Shaping a nanobody against a Caulobacter phosphopantetheine-binding protein

The target is a phosphopantetheine-binding protein from a Caulobacter species, possibly just one domain of that protein.

Target sequence: MSAQAMVKQDGGQDSVRRVLALVDAMLARKQRPAAAPDGDLREAGLSSLDTVNLMLAVEGEFDLFLPQDEMTPENFRSAEAIARLVERVA

The binder is a 118-residue nanobody, numbered sequentially along its chain rather than by an antibody scheme.

Starting sequence: QVQLQESGGGLVQAGGSLRLSCAASGYTSSIRLMGWYRQAPGKEREFVAAILSNGFIIYADSVKGRFTISRDNAKNTVYLQMNSLKPEDTAVYYCAAIDRGNYENPYWGQGTQVTVSS

Folding the sequences together gives this model.
Amino acid sequence: MSAQAMVKQDGGQDSVRRVLALVDAMLARKQRPAAAPDGDLREAGLSSLDTVNLMLAVEGEFDLFLPQDEMTPENFRSAEAIARLVERVA
Amino acid sequence: QVQLQESGGGLVQAGGSLRLSCAASGYTSSIRLMGWYRQAPGKEREFVAAILSNGFIIYADSVKGRFTISRDNAKNTVYLQMNSLKPEDTAVYYCAAIDRGNYENPYWGQGTQVTVSS
Repeated sequence: MSAQAMVKQDGGQDSVRRVLALVDAMLARKQRPAAAPDGDLREAGLSSLDTVNLMLAVEGEFDLFLPQDEMTPENFRSAEAIARLVERVA
Repeated sequence: QVQLQESGGGLVQAGGSLRLSCAASGYTSSIRLMGWYRQAPGKEREFVAAILSNGFIIYADSVKGRFTISRDNAKNTVYLQMNSLKPEDTAVYYCAAIDRGNYENPYWGQGTQVTVSS
């Protein structure tokens, strides 16, 4: 197993875990259950404003600025989708 | 260390228009989001509209198509053009600004009253 493959796999799982922590904190404040990594966040109860606030939290957590064209429903559908976005933009 | 000053509120008849302004001063370079919230008597403060530093815009469903948010970066000022006003839009309108990564601790203005008479 190459070091590159191991690092990429660990980085992806770490990113998903960190995004889930942000998502679940937001859901807990709204008194809603924790999300599955692939769970649809709109179905979990996040509004459009919640999604923007989540994006701001993600930018702070990962020390990045998301471009406007990356702020799409597809990229923010789930914690896994957000993590893939983070890995692509970082 | 950010100060927000709203202006442009007032009394207007239903169907009329108003334009609100919010000027930011102080250490504004880290502001990621500026936006508007409102609070009617006996109700909780509710989101109205926001604009991010990258140009992304979001509106509450209740104001889509009637309100337009815009920004003048040179003046660090955000505007809310409110058209087709209804009595239900009557509220104190608050400007908010959010630093990157700190959405739980917005800066707030003092608010400006908007009253829509029937």

The site on the target is largely helical, with a hydrophobic stretch formed by Leu49, Val52, Met55 and Leu56. Acidic Glu59 leads toward a loop containing Asp63, Leu64, Phe65 and Leu66, followed by Gln68 and Met71. Another helix contributes Met26 and Arg29.

All structures and binding effects here are model predictions, not experimental findings. Each round makes one swap in the best binder so far, called the parent, and is compared with it.

Round 1 swaps Arg32 to Lys in CDR1, the first of the nanobody's binding loops. Modelled in complex with the target, the variant is seemingly a weaker binder. Arginine forms a salt bridge with the target's Glu59, lies against Leu56 and Phe65, and hydrogen-bonds to the Leu66 backbone. Lysine keeps only the salt bridge, so positive charge alone appears insufficient without arginine's broad, flat tip.

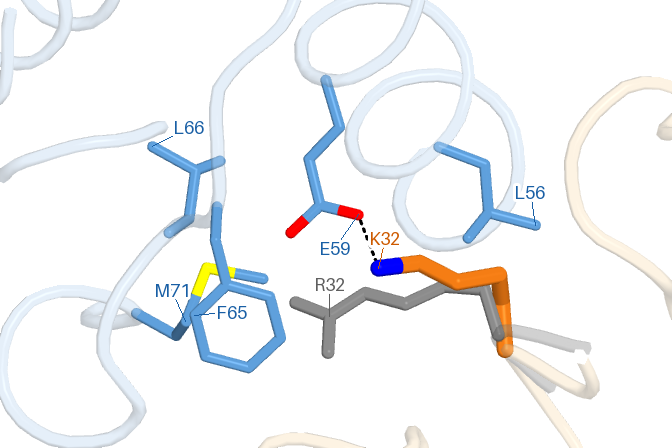
Arg32 to Lys near the target's Leu56, Glu59, Phe65 and Leu66, with the old side chain gray, the new one orange and target residues blue. Only one of the repeated predictions is pictured each time, with dashes for its possible hydrogen bonds; the text follows the consensus of the predictions, so the two can differ.

In round 2, Ile58 to Gly in CDR2 is predicted to reduce affinity. Isoleucine rests on the target's Ser48 and Val52, whereas glycine, with no side chain, makes no lasting contact. The binder's nearby Phe56 also leaves Gln68. This stretch of helix probably benefits from hydrophobic cover.

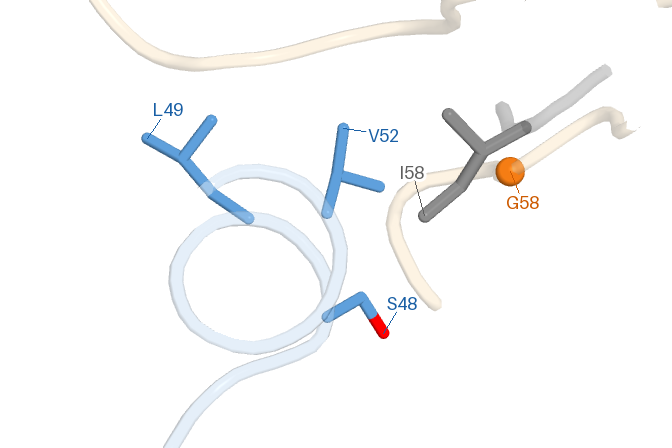
Ile58 to Gly beside the target's Ser48, Leu49 and Val52.

Round 3 tries Leu52 to Tyr, also in CDR2, and predicted binding deteriorates versus the parent. Tyrosine keeps leucine's contact with the target's Met71, adds Met55 and Leu56, and hydrogen-bonds to the backbone of the target's Val52. Over in CDR3, however, Arg100 stops packing against Asp63 and Gly101 loses its backbone hydrogen bond to Leu56. The large ring may win local contacts by unsettling the wider fit.

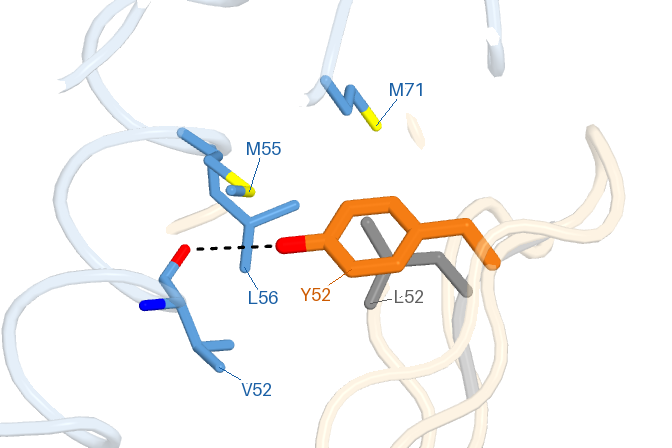
Leu52 to Tyr among the target's Val52, Met55, Leu56 and Met71.

Round 4 brings Arg100 to Asn in CDR3, which is expected to bind more weakly than the parent. Arginine lies along the target's Glu59, Asp63 and Phe65, with a salt bridge to Asp63 and a hydrogen bond to the Leu64 backbone. Asparagine merely grazes Glu59, and the binder's Leu33 and Gly101 lose contacts with Leu56. It seems too small to engage the loop.

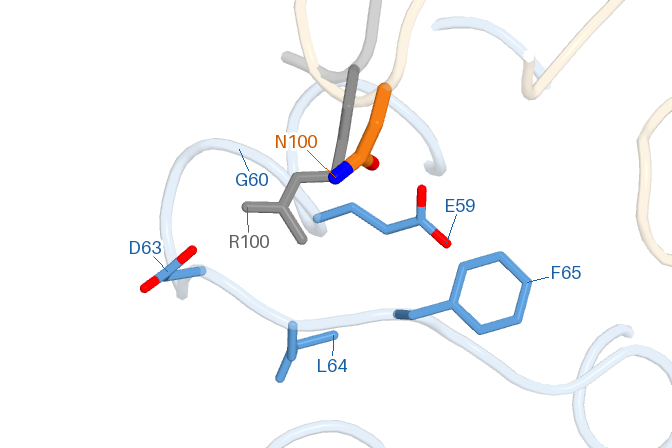
Arg100 to Asn near the target's Glu59, Asp63, Leu64 and Phe65.

After Leu52 to Ser in round 5, computed affinity is reduced. Serine gives up the target's Met71 and only brushes Met55, while the binder's Arg32 and Arg100 both lose their hydrogen bonds to the target backbone. A small polar side chain is probably a poor match for these greasy methionines.

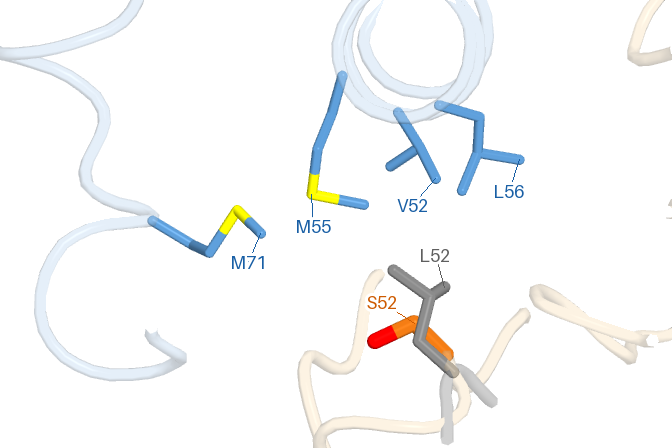
Leu52 to Ser beside the target's Met55 and Met71.

With Arg32 to Ala in round 6, the binder's predicted hold is far weaker. The model finds no dependable pose, so the new contacts cannot be read. A methyl group can supply neither the salt bridge to the target's Glu59 nor the hydrogen bond to Leu66, which suggests that arginine anchors the complex.

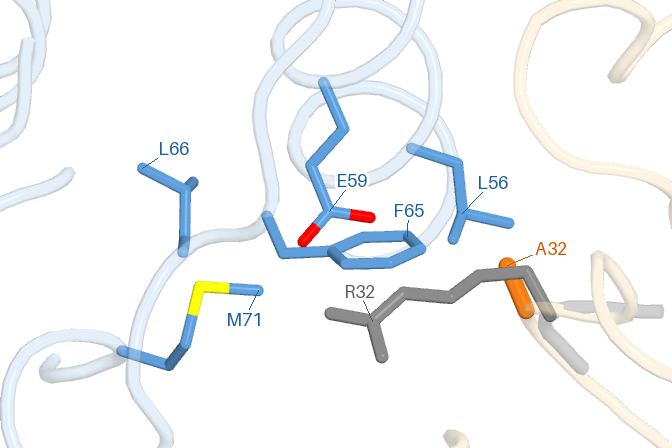
Arg32 to Ala near the target's Leu56, Glu59, Phe65 and Leu66.

Round 7 swaps Tyr103 to Met in CDR3, and the modelled variant is seemingly a weaker binder. Tyrosine spreads across the target's Met26, Asn53, Leu56 and Ala57, but methionine reaches only Leu56. The binder's Arg32 and Gly101 also lose hydrogen bonds. A flexible chain apparently cannot cover this patch as a flat ring does.

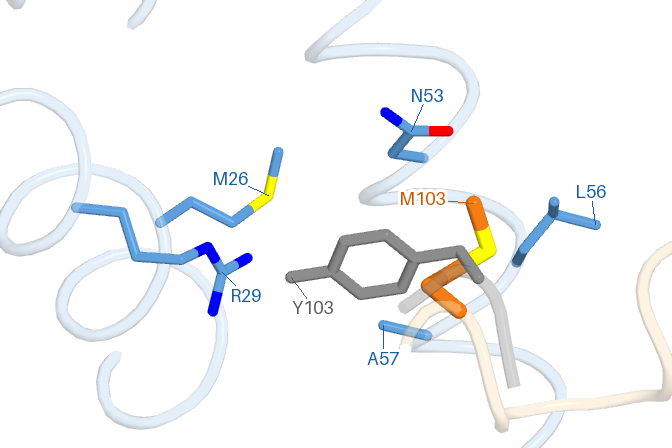
Tyr103 to Met facing the target's Met26, Asn53, Leu56 and Ala57.

In round 8, Asn54 to Ser in CDR2 is predicted to be an affinity-reducing change. Asparagine hydrogen-bonds to the target's Leu66 backbone and leans on Gln68. Serine just skims Gln68 and Met71, and the binder's Arg32 loses its own bond to Leu66. Though still polar, serine probably lacks the necessary reach.

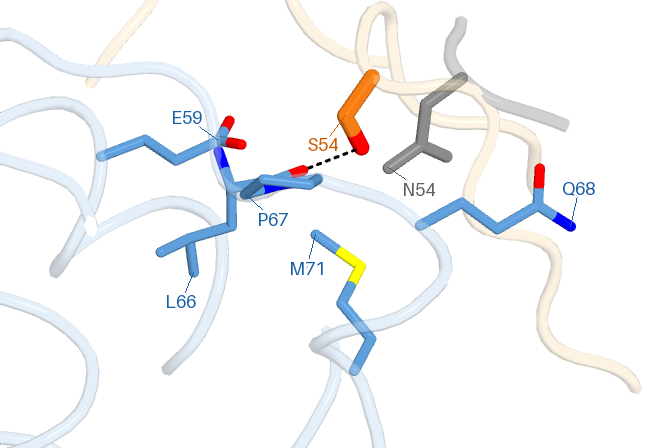
Asn54 to Ser near the target's Leu66, Gln68 and Met71.

Round 9 tries Arg32 to Phe, and predicted binding deteriorates sharply. No reliable arrangement of the complex emerges. A ring could in principle sit against the target's Leu56 and Phe65, but it has no charge for Glu59 and no donor for Leu66, so bulk alone seems no substitute for arginine.

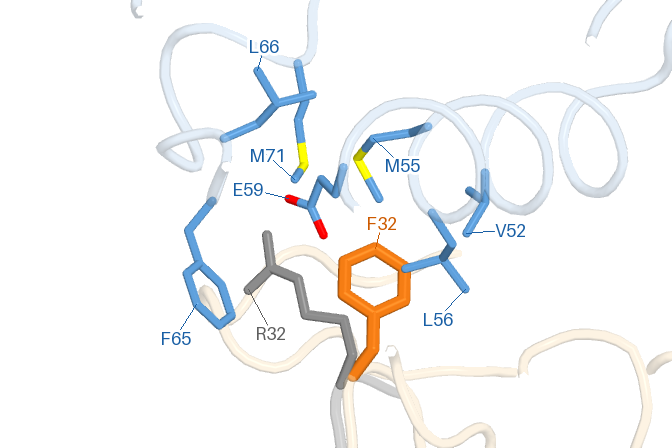
Arg32 to Phe, with the variant laid onto the parent's pose near the target's Leu56, Glu59, Phe65 and Leu66.

Round 10 brings Arg100 to His, which is expected to bind more strongly than the parent. Histidine keeps the packing against the target's Glu59 and Phe65 and the hydrogen bond to the Leu64 backbone, all of which asparagine lacks. The Asp63 salt bridge and the binder's Gly101 hydrogen bond disappear, so both look dispensable. A compact ring may do the remaining work with less flexibility to give up. This variant becomes the parent.

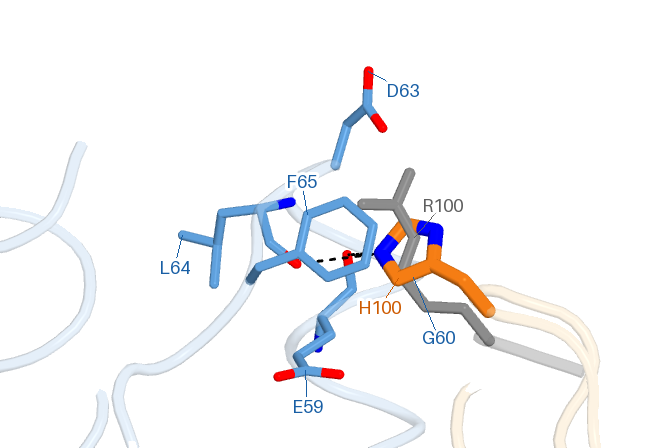
Arg100 to His near the target's Glu59, Asp63, Leu64 and Phe65.

After Tyr103 to Gln in round 11, computed affinity is reduced. Glutamine still meets the target's Leu56 and Ala57 but misses Met26 and Asn53. Like methionine, it covers only part of tyrosine's footprint, which points to shape mattering more than polarity.

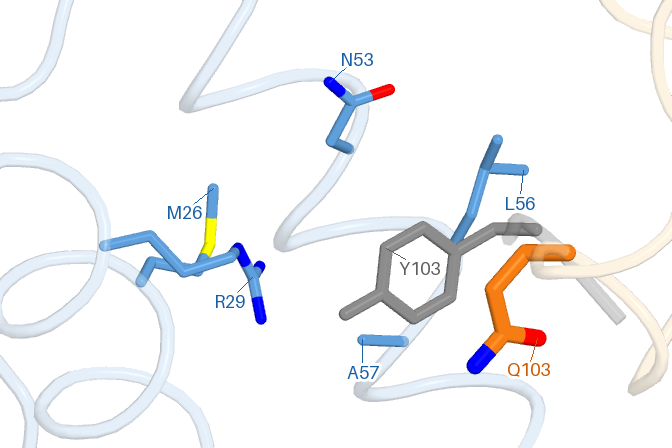
Tyr103 to Gln facing the target's Met26, Asn53, Leu56 and Ala57.

With Arg32 to Gly in round 12, the modelled hold on the target is much weaker. Glycine makes only glancing contact with the target's Leu56, and the links to Glu59, Phe65 and Leu66 are gone. The binder's Leu52 picks up the target's Val52, but that apparently does little to replace the anchor.

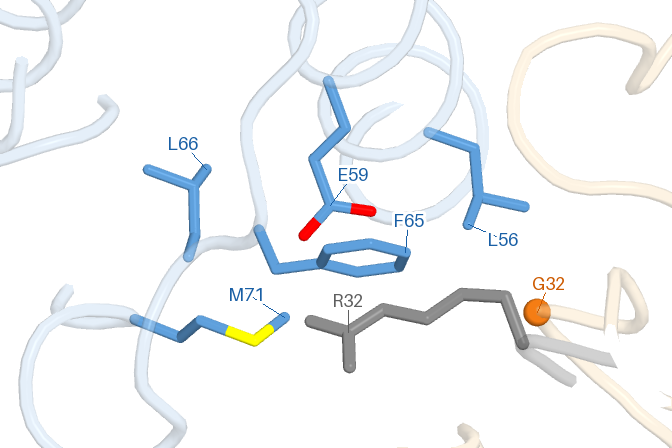
Arg32 to Gly near the target's Leu56, Glu59, Phe65 and Leu66.

Round 13 swaps Ile98 to Asn in CDR3, and the modelled variant is seemingly a stronger binder. Both side chains rest on the target's Leu56, and the binder's Leu33 now also reaches the target's Val52. A polar residue is a surprising match for leucine, so the benefit may be indirect, through better seating of Leu33. Asn98 joins His100 in the parent.

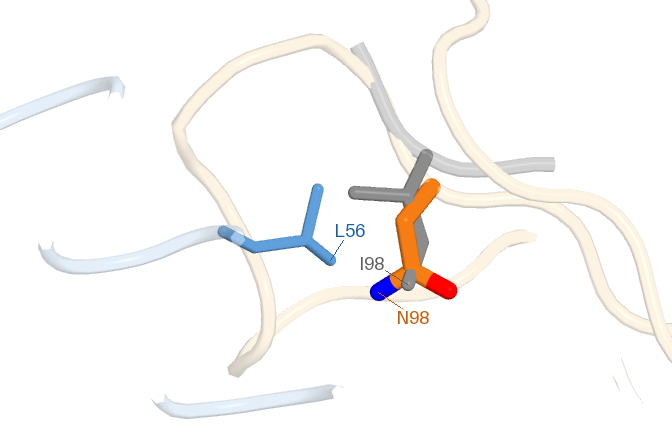
Ile98 to Asn beside the target's Leu56.

In round 14, Asn98 to Val is predicted to lower affinity. Valine hardly reaches the target's Leu56, and the binder's Leu33 lets go of Val52. Valine and isoleucine both branch right next to the backbone, a shape that may suit this spot less well than asparagine's.

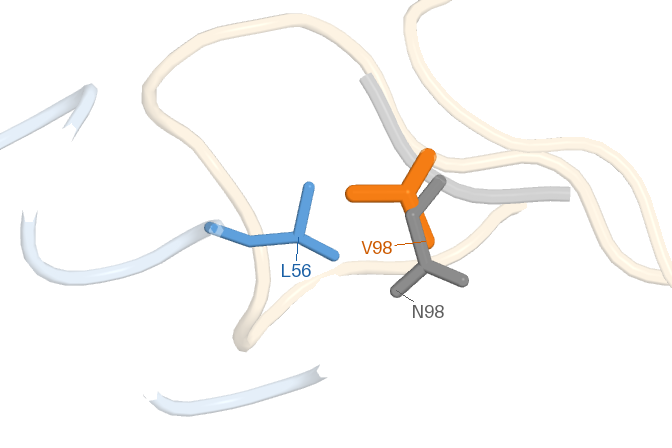
Asn98 to Val beside the target's Leu56.

Round 15 tries Leu52 to Val, and predicted binding improves over the parent. The side chain trades the target's Met71 for Met55, which the binder's Phe56 stops touching. That exchange does not clearly explain the gain, but with tyrosine and serine both faring poorly earlier, a compact hydrophobic residue seems to fit best. The swap is carried forward.

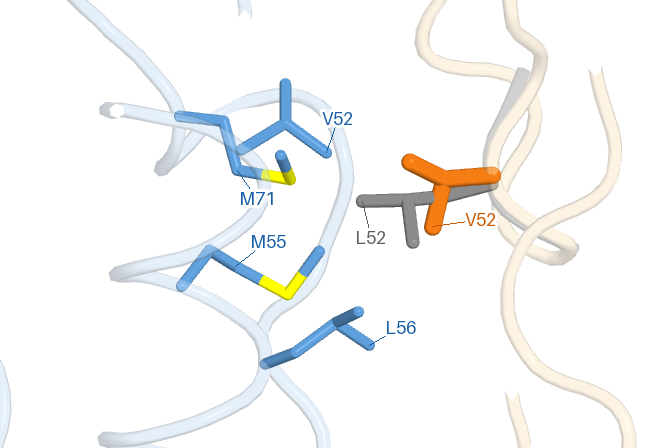
Leu52 to Val among the target's Val52, Met55, Leu56 and Met71.

Round 16 brings Leu33 to Phe in CDR1, which is expected to bind far more weakly than the parent. The ring keeps leucine's contacts with the target's Val52 and Leu56 and adds Leu49, while the binder's Glu104 stops packing against Arg29. The extra bulk may crowd the interface, though the contacts alone do not explain so large a drop.

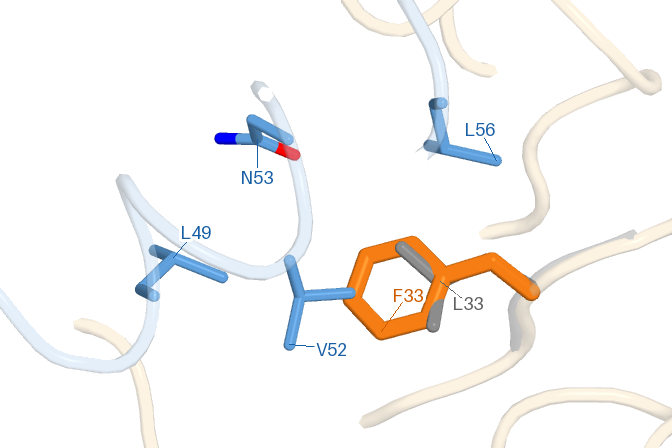
Leu33 to Phe facing the target's Leu49, Val52 and Leu56.

After Gly55 to Ser in round 17, in CDR2, computed affinity is greatly reduced. Glycine's backbone hydrogen-bonds to the target's Gln68, whereas serine only brushes Gln68 and Met71. The binder's Asn54 loses both Leu66 and Gln68, and its framework Tyr37 leaves Leu49, despite new contacts from Ser53 and Ile58. Glycine allows backbone angles that other residues resist, and this turn may depend on them.

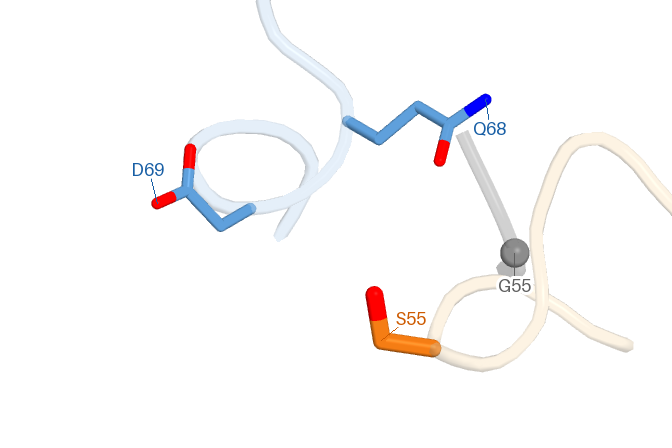
Gly55 to Ser, with the parent laid onto the variant's pose near the target's Gln68 and Asp69.

With Leu33 to His in round 18, the predicted hold is far weaker. Histidine still meets the target's Val52 and Leu56, but the binder's Val52 leaves Met55, Gly55 loses its bond to Gln68, and Glu104 no longer packs against Arg29. Since polar and nonpolar rings both fare badly, ring shape is the likely problem.

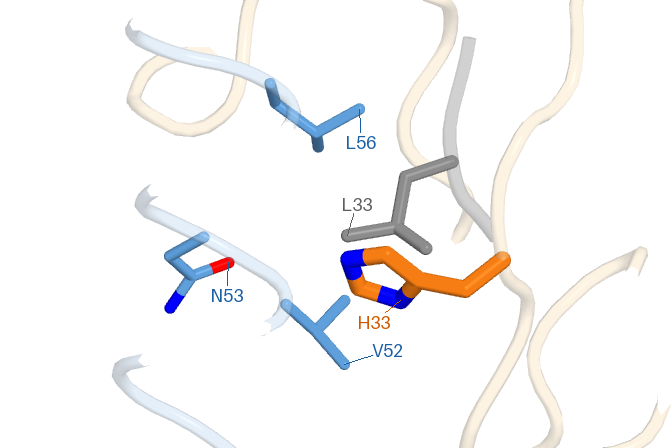
Leu33 to His facing the target's Val52, Asn53 and Leu56.

Round 19 swaps Tyr103 to Phe, and the modelled variant is seemingly no different as a binder. Phenylalanine covers the same target residues: Met26, Asn53, Leu56 and Ala57. The ring appears to do the work, with little help from the hydroxyl. The parent keeps its tyrosine.

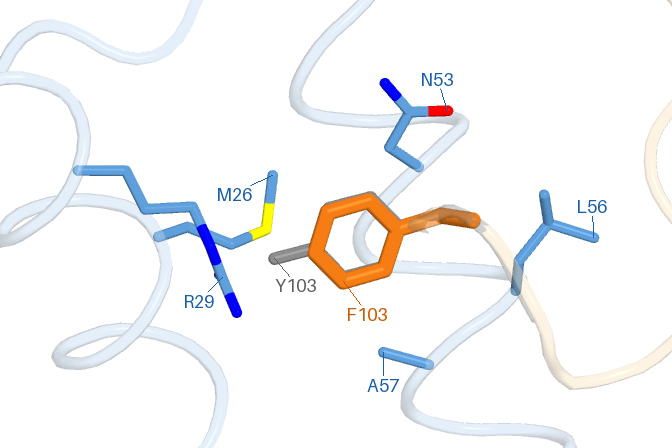
Tyr103 to Phe facing the target's Met26, Asn53, Leu56 and Ala57.

The best design overall carries Leu52 to Val, Ile98 to Asn and Arg100 to His. It is predicted to bind far better than the starting nanobody, with a confidently modelled interface.

Final sequence: QVQLQESGGGLVQAGGSLRLSCAASGYTSSIRLMGWYRQAPGKEREFVAAIVSNGFIIYADSVKGRFTISRDNAKNTVYLQMNSLKPEDTAVYYCAANDHGNYENPYWGQGTQVTVSS

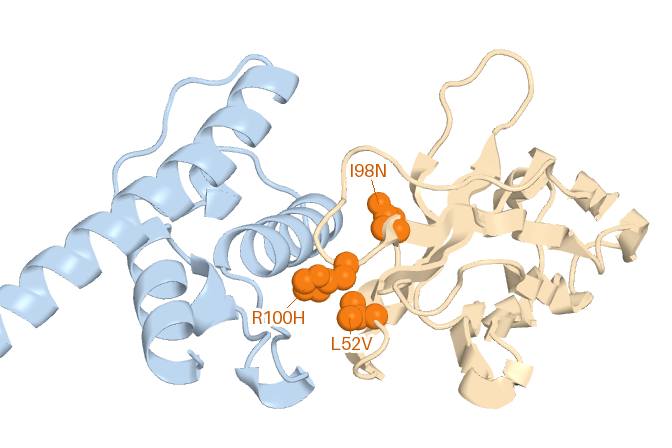
The whole final complex, with the target pale blue, the binder pale orange and the side chains that differ from the start as orange spheres.

Against this target, the predictions favor a binder anchored by Arg32, which combines a charge for the target's Glu59, packing on Leu56 and Phe65, and a hydrogen bond to the Leu66 backbone. The binder's His100, Asn54 and Gly55 extend that polar grip to the target's Leu64, Leu66 and Gln68. A salt bridge to Asp63 appears optional.

Along the helix, they favor moderately sized hydrophobic side chains in the binder: leucine at 33, valine at 52 and isoleucine at 58. Position 98 does best with asparagine, and 103 wants an aromatic ring, either tyrosine or phenylalanine. The binder's Tyr37, Phe47, Phe56 and Glu104 also touch the target but remain untested.

The predictions argue against replacing Arg32 or Gly55, putting rings at 33 or 52, or shrinking side chains until they lose their reach, as with serine at 52 or 54, glycine at 58 and asparagine at 100. Extra contacts at one position seem to be worth little if the rest of the interface loosens to make room.